# Reshaping a minibinder against a DUF1033 family protein

The target is a DUF1033 family protein from Bacillota. Its site combines an aromatic loop with a strongly acidic stretch.

Target sequence: MAKWNVYLTKGEYEPWWFFEEWETSIQADYSFSEKEQALAKYQELAEELLRNYPNHQTKKDCILAAWNEEEIEYCEDCEDDIQTFHGLILFLDGEVYQPTPEEKETIFKTVLTFA

Starting 84-residue binder: GEYVEEVNLEEFEEFLEELEEEAKRRGLKFEIEEAYPLGNYYDLVYAFKDKDGKIVLYVVFRFLRYDEETNRYLKIVARIYRAR

Structure prediction before any mutation:
């Protein structure tokens, strides 16, 4: 049985690095057994991030970073303010989902076009 | 990250050479992954990779405290993370 996860993240790094303990950045975890439900949630959240944040970047086909330059956080060991990033990640069975070429042209087109 | 160390600008290239030598001793490669200018600061991401190209560690150098008079960053912080 497949397990789909749609993650929203918030942290000091872009969401595609997956440094050890990256899971502490997860703000929401939407879990589904059916692909269509996961893709629908992913698209809903992607459109919300693209609407609400002026800066975006996409990597690994469907990992979206979104940020506002004014949303910063003091970093004590840096002695400076650093950027807060919001992320959207799609997993299938514990791995980053890799869309088919057809899915890139349809479901993921908005995210990939504005990346 | 797990380990944070301040690195001065003059020692940065020597520090990279030390990391590259350590990679060689362990049968790994040490390579740049990406550089991110982020307004007032700049992240430079390196990785240790095994023979199959799998990343085992990241080293993130964060260049901080940009000085507009000299057009230089005044502080470097290195952070080391295990890969997922």
């Amino acid at each position: 049985m497949a397990k789909w996860n749609v993650y929203l993240t918030k942290g000091e790094y872009e969401p595609w690095w997956f440094f050890e303990e990256w899971e502490t950045s997860i703000q929401a975890d939407y879990s589904f057994s059916e692909k269509e439900q996961a893709l629908a949630k992913y698209q809903e959240l992607a459109e919300e991030l693209l609407r609400n944040y002026p800066n975006h970047q996409t990597k690994k086909d469907c990992i979206l970073a979104a940020w506002n330059e004014e949303e910063i956080e003091y970093c004590e060991d840096c002695e400076d303010d650093i950027q807060t990033f919001h992320g959207l990640i799609l997993f299938l069975d514990g791995e980053v989902y890799q869309p088919t070429p057809e899915e890139k042209e349809t479901i993921f087109k908005t995210v990939l076009t504005f990346a | 990250g797990e380990y944070v160390e301040e690195v001065n600008l003059e020692e940065f290239e020597e520090f990279l050479e030390e990391l590259e030598e350590e990679a060689k001793r362990r049968g790994l490669k040490f390579e740049i992954e990406e550089a991110y200018p982020l307004g007032n600061y700049y992240d430079l991401v390196y990785a240790f990779k095994d023979k199959d190209g799998k990343i085992v560690l990241y080293v993130v150098f964060r260049f901080l405290r940009y000085d507009e008079e000299t057009n230089r960053y005044l502080k470097i912080v290195a952070r080391i993370y295990r890969a997922r």

The target's loop includes Glu12, Tyr13, Glu14, Trp17 and Phe19, and its acidic stretch spans Asp77 to Asp81. All structures and binding changes here are computed, not measured. Each step makes swaps in the best binder so far, the current lead.

## Leu64 to Phe

Binder Leu64 rests against target Cys78. Swap in Phe and the binder ends up weaker in the prediction. The ring also reaches target Asp80 and Ile82, while binder Arg65 trades its salt bridge from target Glu79 to Asp80. That rearrangement may outweigh the added packing.

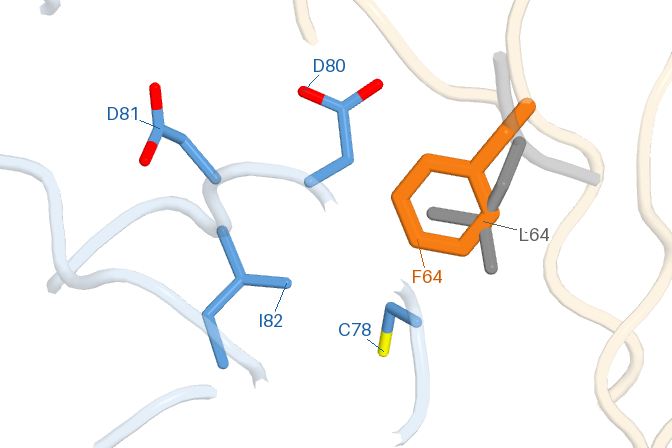
Leu64 to Phe beside target Cys78, Asp80 and Ile82, with the old side chain gray, the new one orange and target residues blue. Dashes in these pictures mark polar contacts in a single prediction; the text goes by what most predictions agree on, which may be fewer bonds.

## Arg62 to Val

Binder Arg62 pairs with target Glu12 and leans on Ile82. Put simply, Val is predicted to make the binder stick far less tightly. No reliable pose emerges, perhaps because a greasy side chain suits this partly charged spot poorly.

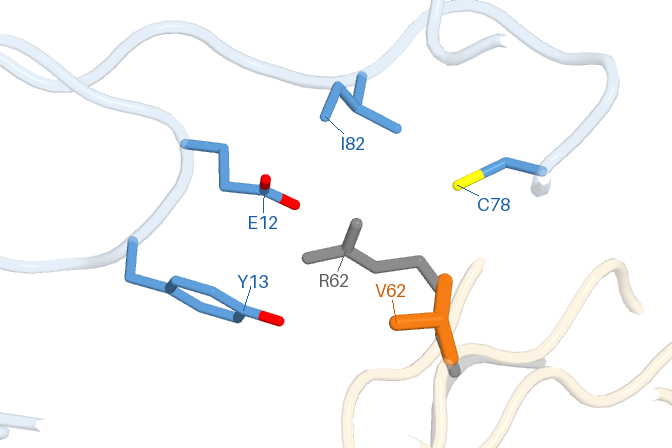
Arg62 to Val, overlaid on the earlier pose, near target Glu12 and Ile82.

## Tyr58 to Phe

Binder Tyr58 lies against target Trp17 and Phe19. Compared with the current lead, Phe is predicted to bind better, and it is carried forward. Both contacts persist, and binder Asn40 gains hydrogen bonds to target Asp80 and Asp81. This aromatic patch probably prefers a ring without a polar hydroxyl.

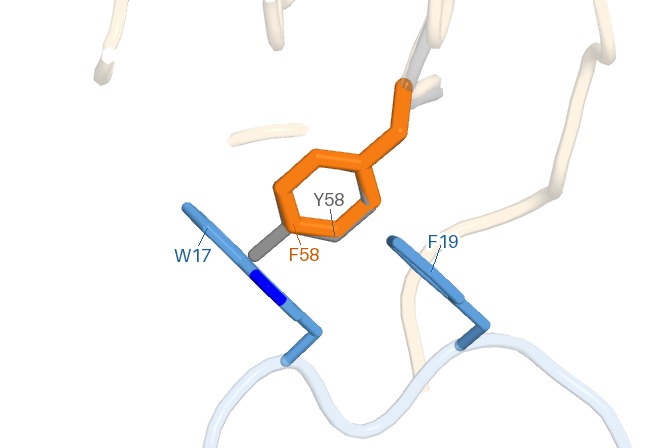
Tyr58 to Phe beside target Trp17 and Phe19.

## Arg62 to Phe

Binder Arg62 now touches target Tyr13 as well as Glu12 and Ile82. Upon the swap to Phe, the modelled complex forms far less readily. No dependable pose is found; again, a hydrophobic group may sit badly beside the target's carboxylate.

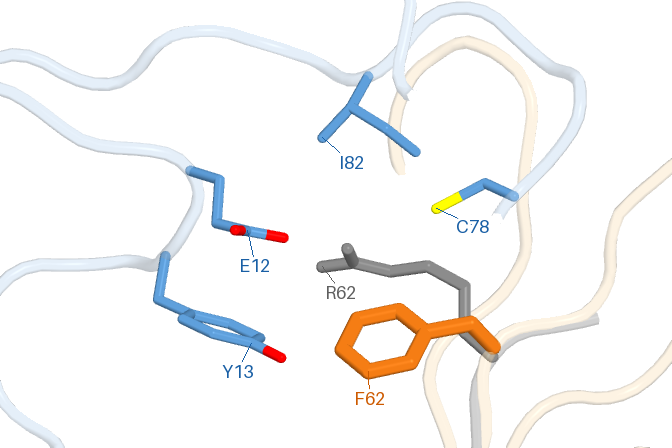
Arg62 to Phe, overlaid on the earlier pose, near target Glu12, Tyr13 and Ile82.

## Tyr36 to Lys, Asp43 to Arg and Phe48 to Met

Binder Tyr36 contacts target Glu14, Gln57 and Phe85, Asp43 grazes target Tyr13, and Phe48 has no lasting partner. The triple variant shows better predicted binding and becomes the current lead. Lys36 and Arg43 both form salt bridges with target Glu14, while Met48 stays out of contact. Charge matching plausibly helps, though no single swap can be credited.

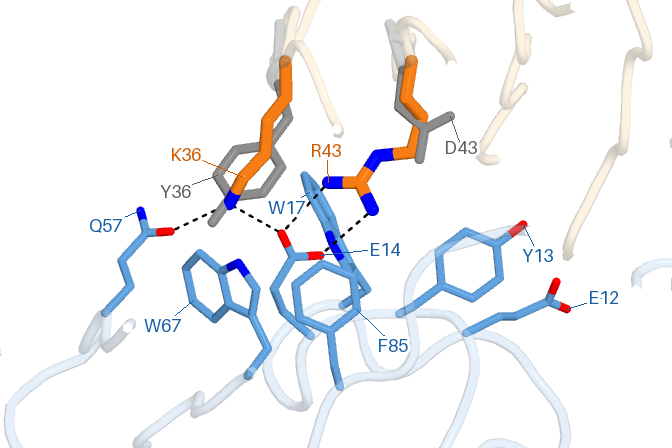
Tyr36 to Lys and Asp43 to Arg near target Tyr13, Glu14 and Gln57.

## Glu34 to Gln

Binder Glu34 lies on target Trp17, near the like-charged Glu14. Swap in Gln and predicted binding stays about level, so the lead stands. The amide keeps the packing and hydrogen-bonds to target Glu14, suggesting that the repulsion costs little.

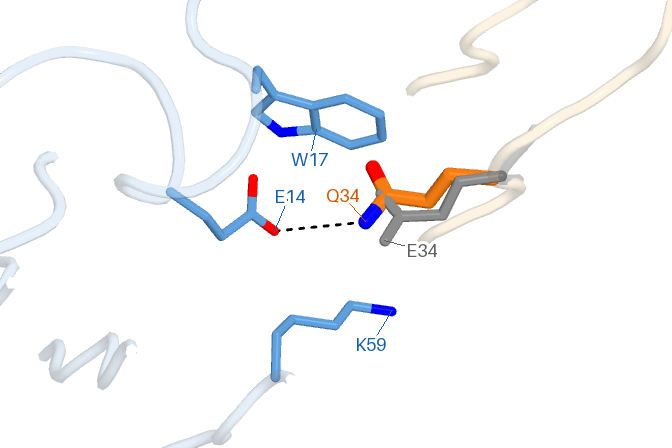
Glu34 to Gln near target Glu14, Trp17 and Lys59.

## Asn40 to Tyr

Binder Asn40 hydrogen-bonds to target Asp80 and the backbone of Asp81. Put simply, Tyr leaves the binder expected to stick much as before. It finds no stable partner, so those bonds appear dispensable.

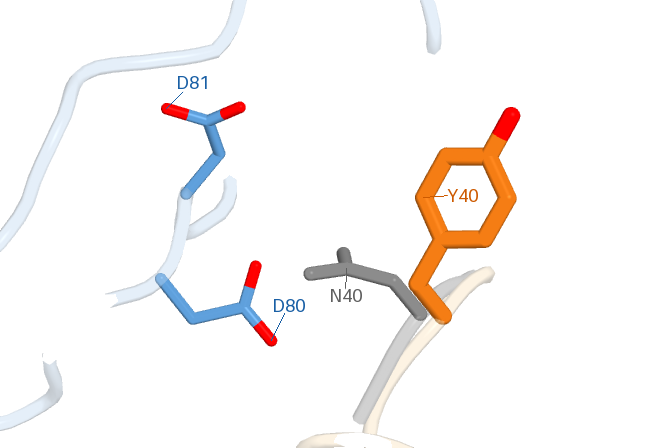
Asn40 to Tyr near target Asp80 and Asp81.

## Arg82 to Gln

Binder Arg82 holds target Glu20 through packing, a salt bridge and a backbone hydrogen bond. Against the current lead, Gln is computed to be roughly equivalent. Only the salt bridge goes, implying that the charge matters little.

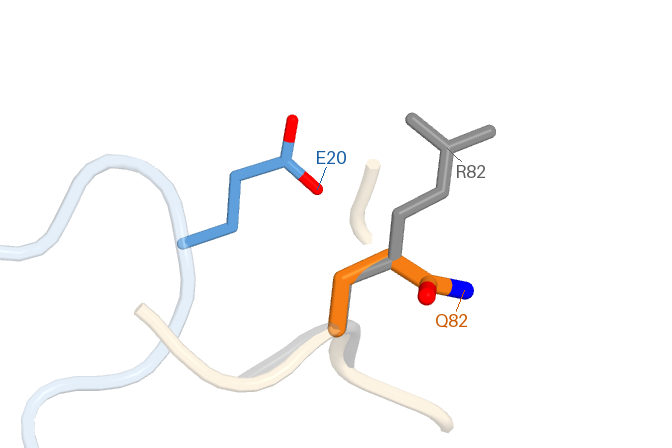
Arg82 to Gln beside target Glu20.

## Val77 to Lys

Binder Val77 only brushes target Asp77 and Cys78. Upon the swap to Lys, the modelled complex forms about as readily. Lys77 bonds to the target's Asp77 backbone and packs against Cys78, but binder Lys75 loses its bond to that backbone and Arg65 its salt bridge. Gains and losses probably cancel.

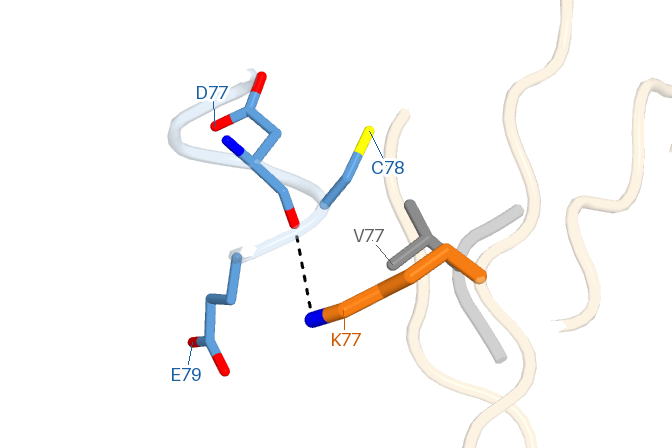
Val77 to Lys near target Asp77, Cys78 and Glu79.

## Gly1 to Asp, Phe58 to His and Arg79 to Ile

Binder Gly1 bonds through its backbone to target Glu20, Phe58 covers target Trp17 and Phe19, and Arg79 pairs with target Glu12 and Asp77. This variant shows much poorer predicted binding. The pose shifts: Asp1 brings like charge near target Glu20, His58 loses target Phe19, and Ile79 forfeits the salt bridges. Any of these could contribute.

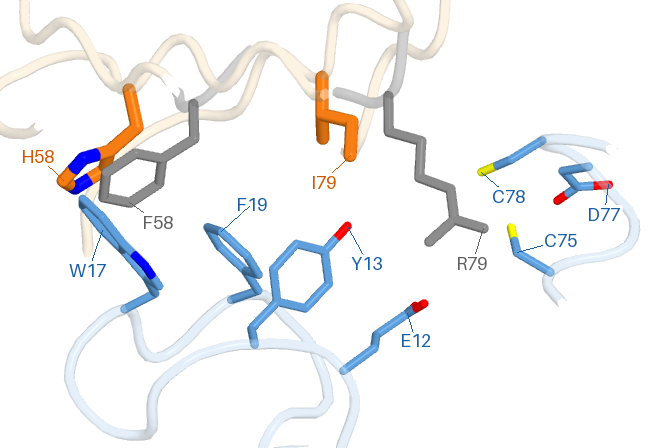
Arg79 to Ile and Phe58 to His near target Glu12, Trp17, Phe19 and Asp77.

## Arg62 to Ser

Binder Arg62 engages target Glu12, Tyr13 and Ile82. Swap in Ser and the binder is predicted to bind much like the current lead, which stays. Ser62 makes no persistent contact, so the salt bridge seems optional here. A small polar residue may be tolerated where hydrophobic ones are not, although Val and Phe were tried in earlier leads.

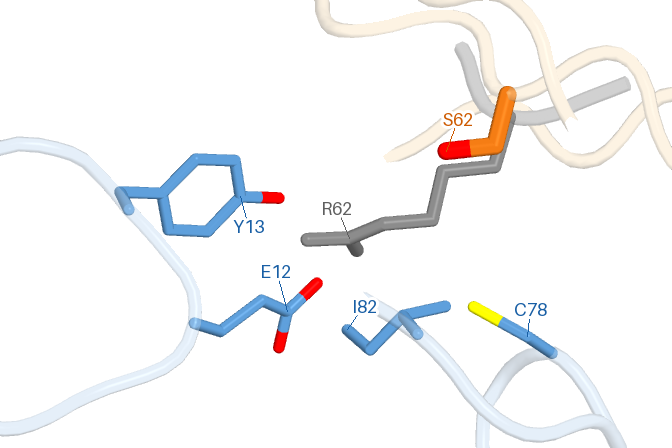
Arg62 to Ser near target Glu12, Tyr13 and Ile82.

## Glu33 to Lys, Phe58 to Arg and Arg82 to Lys

Binder Glu33 touches target Trp17, Phe58 spans target Trp17 and Phe19, and Arg82 holds target Glu20. Put simply, these swaps are predicted to make the binder stick far less tightly. No trustworthy pose results. Placing a charge on the aromatic patch is a likely cause, but it is not isolated.

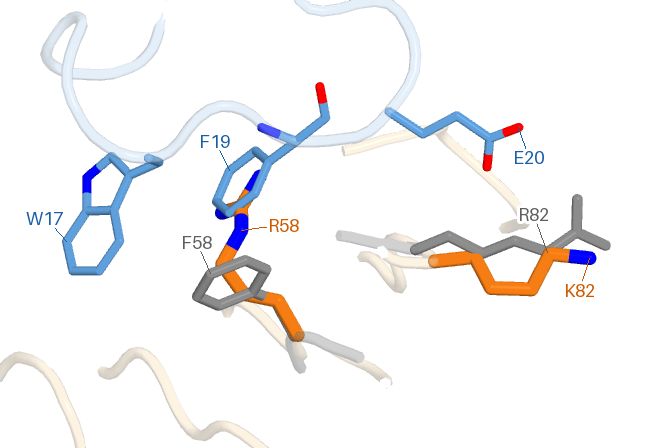
Phe58 to Arg and Arg82 to Lys, overlaid on the earlier pose, near target Trp17, Phe19 and Glu20.

## Ala83 to Ile

Binder Ala83 skims target Phe18 and Glu20. Relative to the current lead, Ile leaves computed binding about equal. The added bulk finds no partner, and binder Arg82 loses its backbone bond to target Glu20, suggesting a forgiving edge.

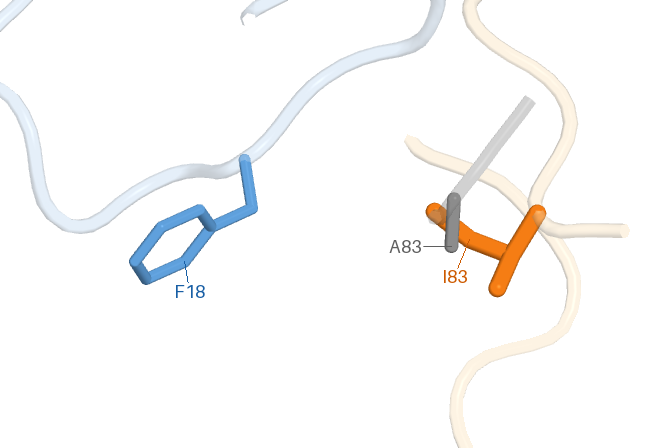
Ala83 to Ile near target Phe18.

## Lys36 to Tyr

Binder Lys36 pairs with target Glu14 and hydrogen-bonds to Gln57. Upon reversion to Tyr, the modelled complex forms about as readily, and Lys stays. Tyr36 packs against target Glu14 and hydrogen-bonds to it. The earlier triple swap's gain may therefore owe more to Arg43 or Met48.

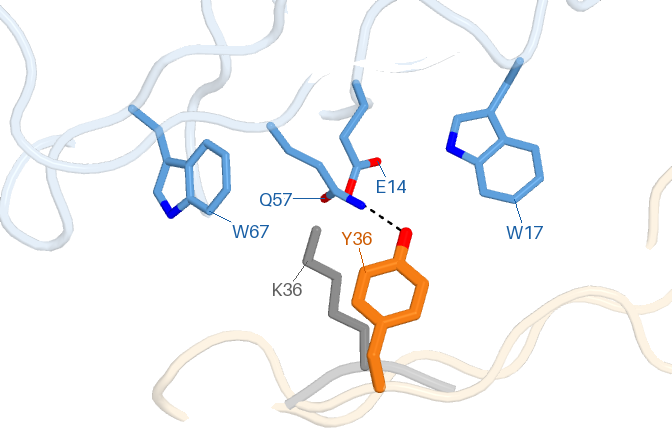
Lys36 to Tyr near target Glu14 and Gln57.

## Arg84 to Asn

Binder Arg84 packs against target Phe18 and Trp22 and bonds to the backbones of Phe18 and Gly94. The Asn variant shows essentially unchanged predicted binding. It loses target Gly94 but keeps the rest, so a long, charged side chain seems unnecessary.

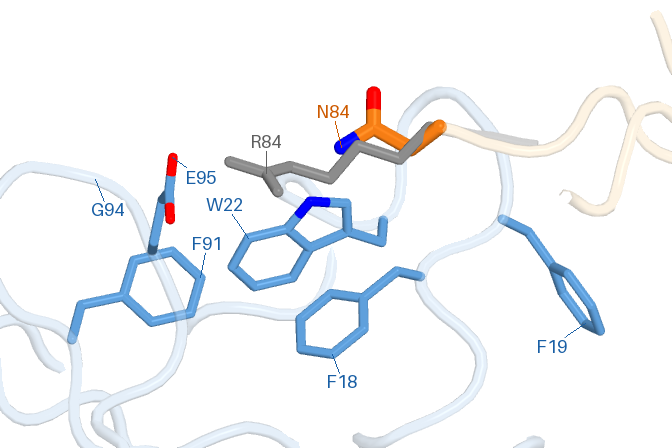
Arg84 to Asn near target Phe18, Trp22 and Gly94.

## Phe58 to Asn, Tyr81 to Ser and Arg82 to Met

Binder Phe58 meets target Trp17 and Phe19, Tyr81 meets target Tyr13 and Phe19, and Arg82 meets target Glu20. Swap in all three and the binder ends up far weaker in the prediction. Asn58 and Ser81 retain only target Phe19, and Met82 hardly reaches target Glu20. Stripping rings from the aromatic patch probably hurts, though blame cannot be apportioned.

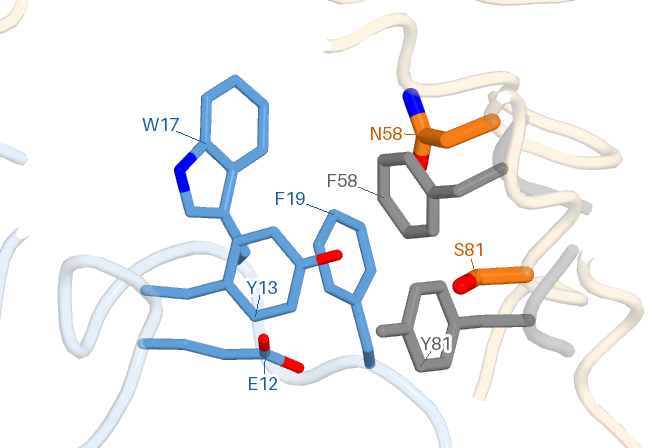
Tyr81 to Ser and Phe58 to Asn near target Tyr13, Trp17 and Phe19.

## Leu64 to Phe

Binder Leu64 now touches target Cys78 and Asp80. Put simply, Phe is predicted to make this binder stick more tightly, and it is carried forward. The ring keeps the same partners, while binder Glu6 gains packing against target Asp77 despite their like charges. The contacts do not explain the contrast with the first step; the intervening swaps may change how the ring fits.

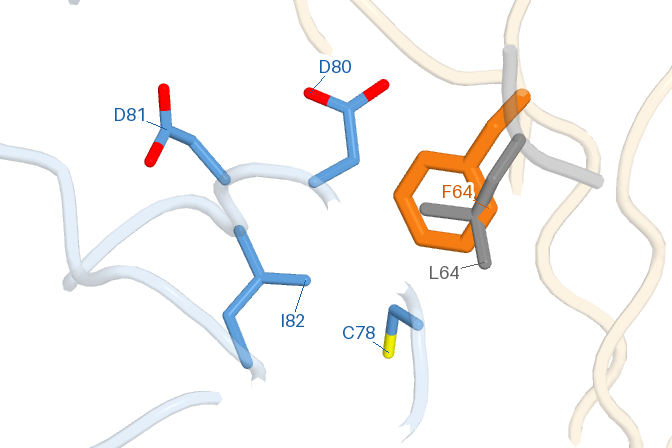
Leu64 to Phe beside target Cys78 and Asp80.

## Glu34 to Tyr, Phe58 to Met and Arg82 to His

Binder Glu34 touches target Trp17 and pairs with Lys59, Phe58 lies on target Trp17 and Phe19, and Arg82 grips target Glu20. Against the current lead, the combination is predicted to bind worse. Tyr34 loses the salt bridge, His82 nearly leaves target Glu20, and Met58 keeps both aromatic partners. Those polar losses or a poorer fit of flexible Met could be responsible.

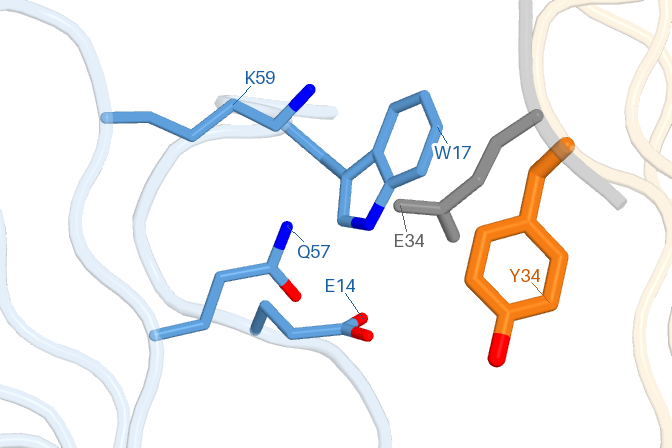
Glu34 to Tyr near target Glu14, Trp17 and Lys59.

## Phe58 to Asn

Binder Phe58 sits against target Trp17 and Phe19. Upon the swap to Asn alone, the modelled complex forms far less readily. Asn58 keeps target Phe19 but loses Trp17, suggesting that this patch needs a large hydrophobic partner.

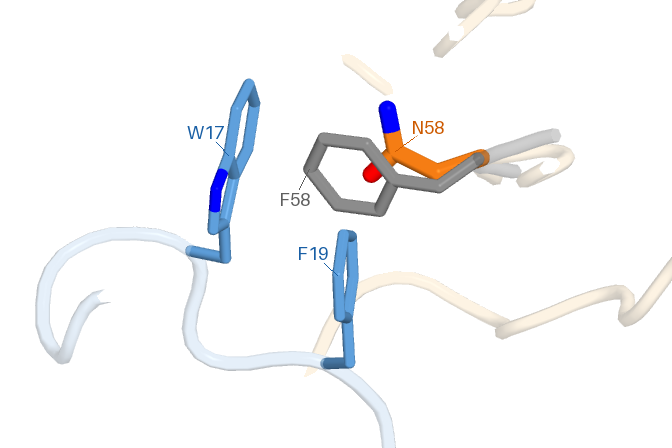
Phe58 to Asn beside target Trp17 and Phe19.

## The resulting binder

The best design carries Tyr36 to Lys, Asp43 to Arg, Phe48 to Met, Tyr58 to Phe and Leu64 to Phe. It is predicted to bind far better than the start, with a confidently modelled interface.

Final sequence: GEYVEEVNLEEFEEFLEELEEEAKRRGLKFEIEEAKPLGNYYRLVYAMKDKDGKIVLFVVFRFFRYDEETNRYLKIVARIYRAR

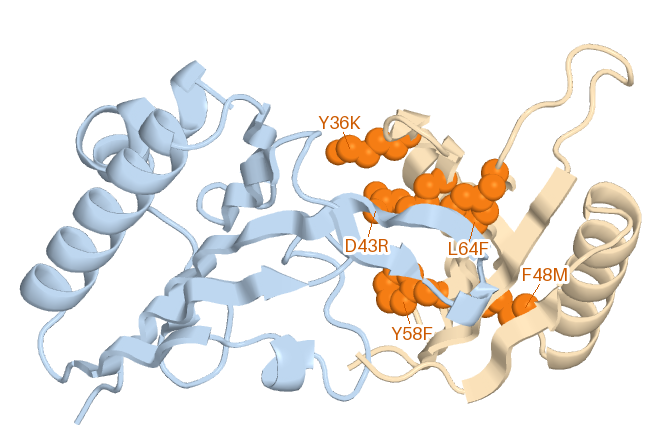
The final complex, with the target pale blue, the binder pale orange and side chains that differ from the start as orange spheres.

## What this target wants

The predictions most clearly favor Phe at binder position 58, against target Trp17 and Phe19; every variant with a polar or charged replacement for that Phe fares far worse. Binder Tyr81 on target Tyr13 and Phe19, and Arg79 beside target Glu12, look worth keeping, though neither is tested alone.

Positive charge facing target Glu14 appears welcome, with Arg at binder position 43 and either Lys or Tyr at 36. Binder position 62 accepts Arg or Ser, while Val and Phe are best avoided. Phe at binder position 64, against target Cys78 and Asp80, is favored only with the other retained swaps in place.

Binder positions 34, 40, 77, 82, 83 and 84 each tolerate the single swap tried, so adding polar contacts at these edges is not expected to be enough by itself.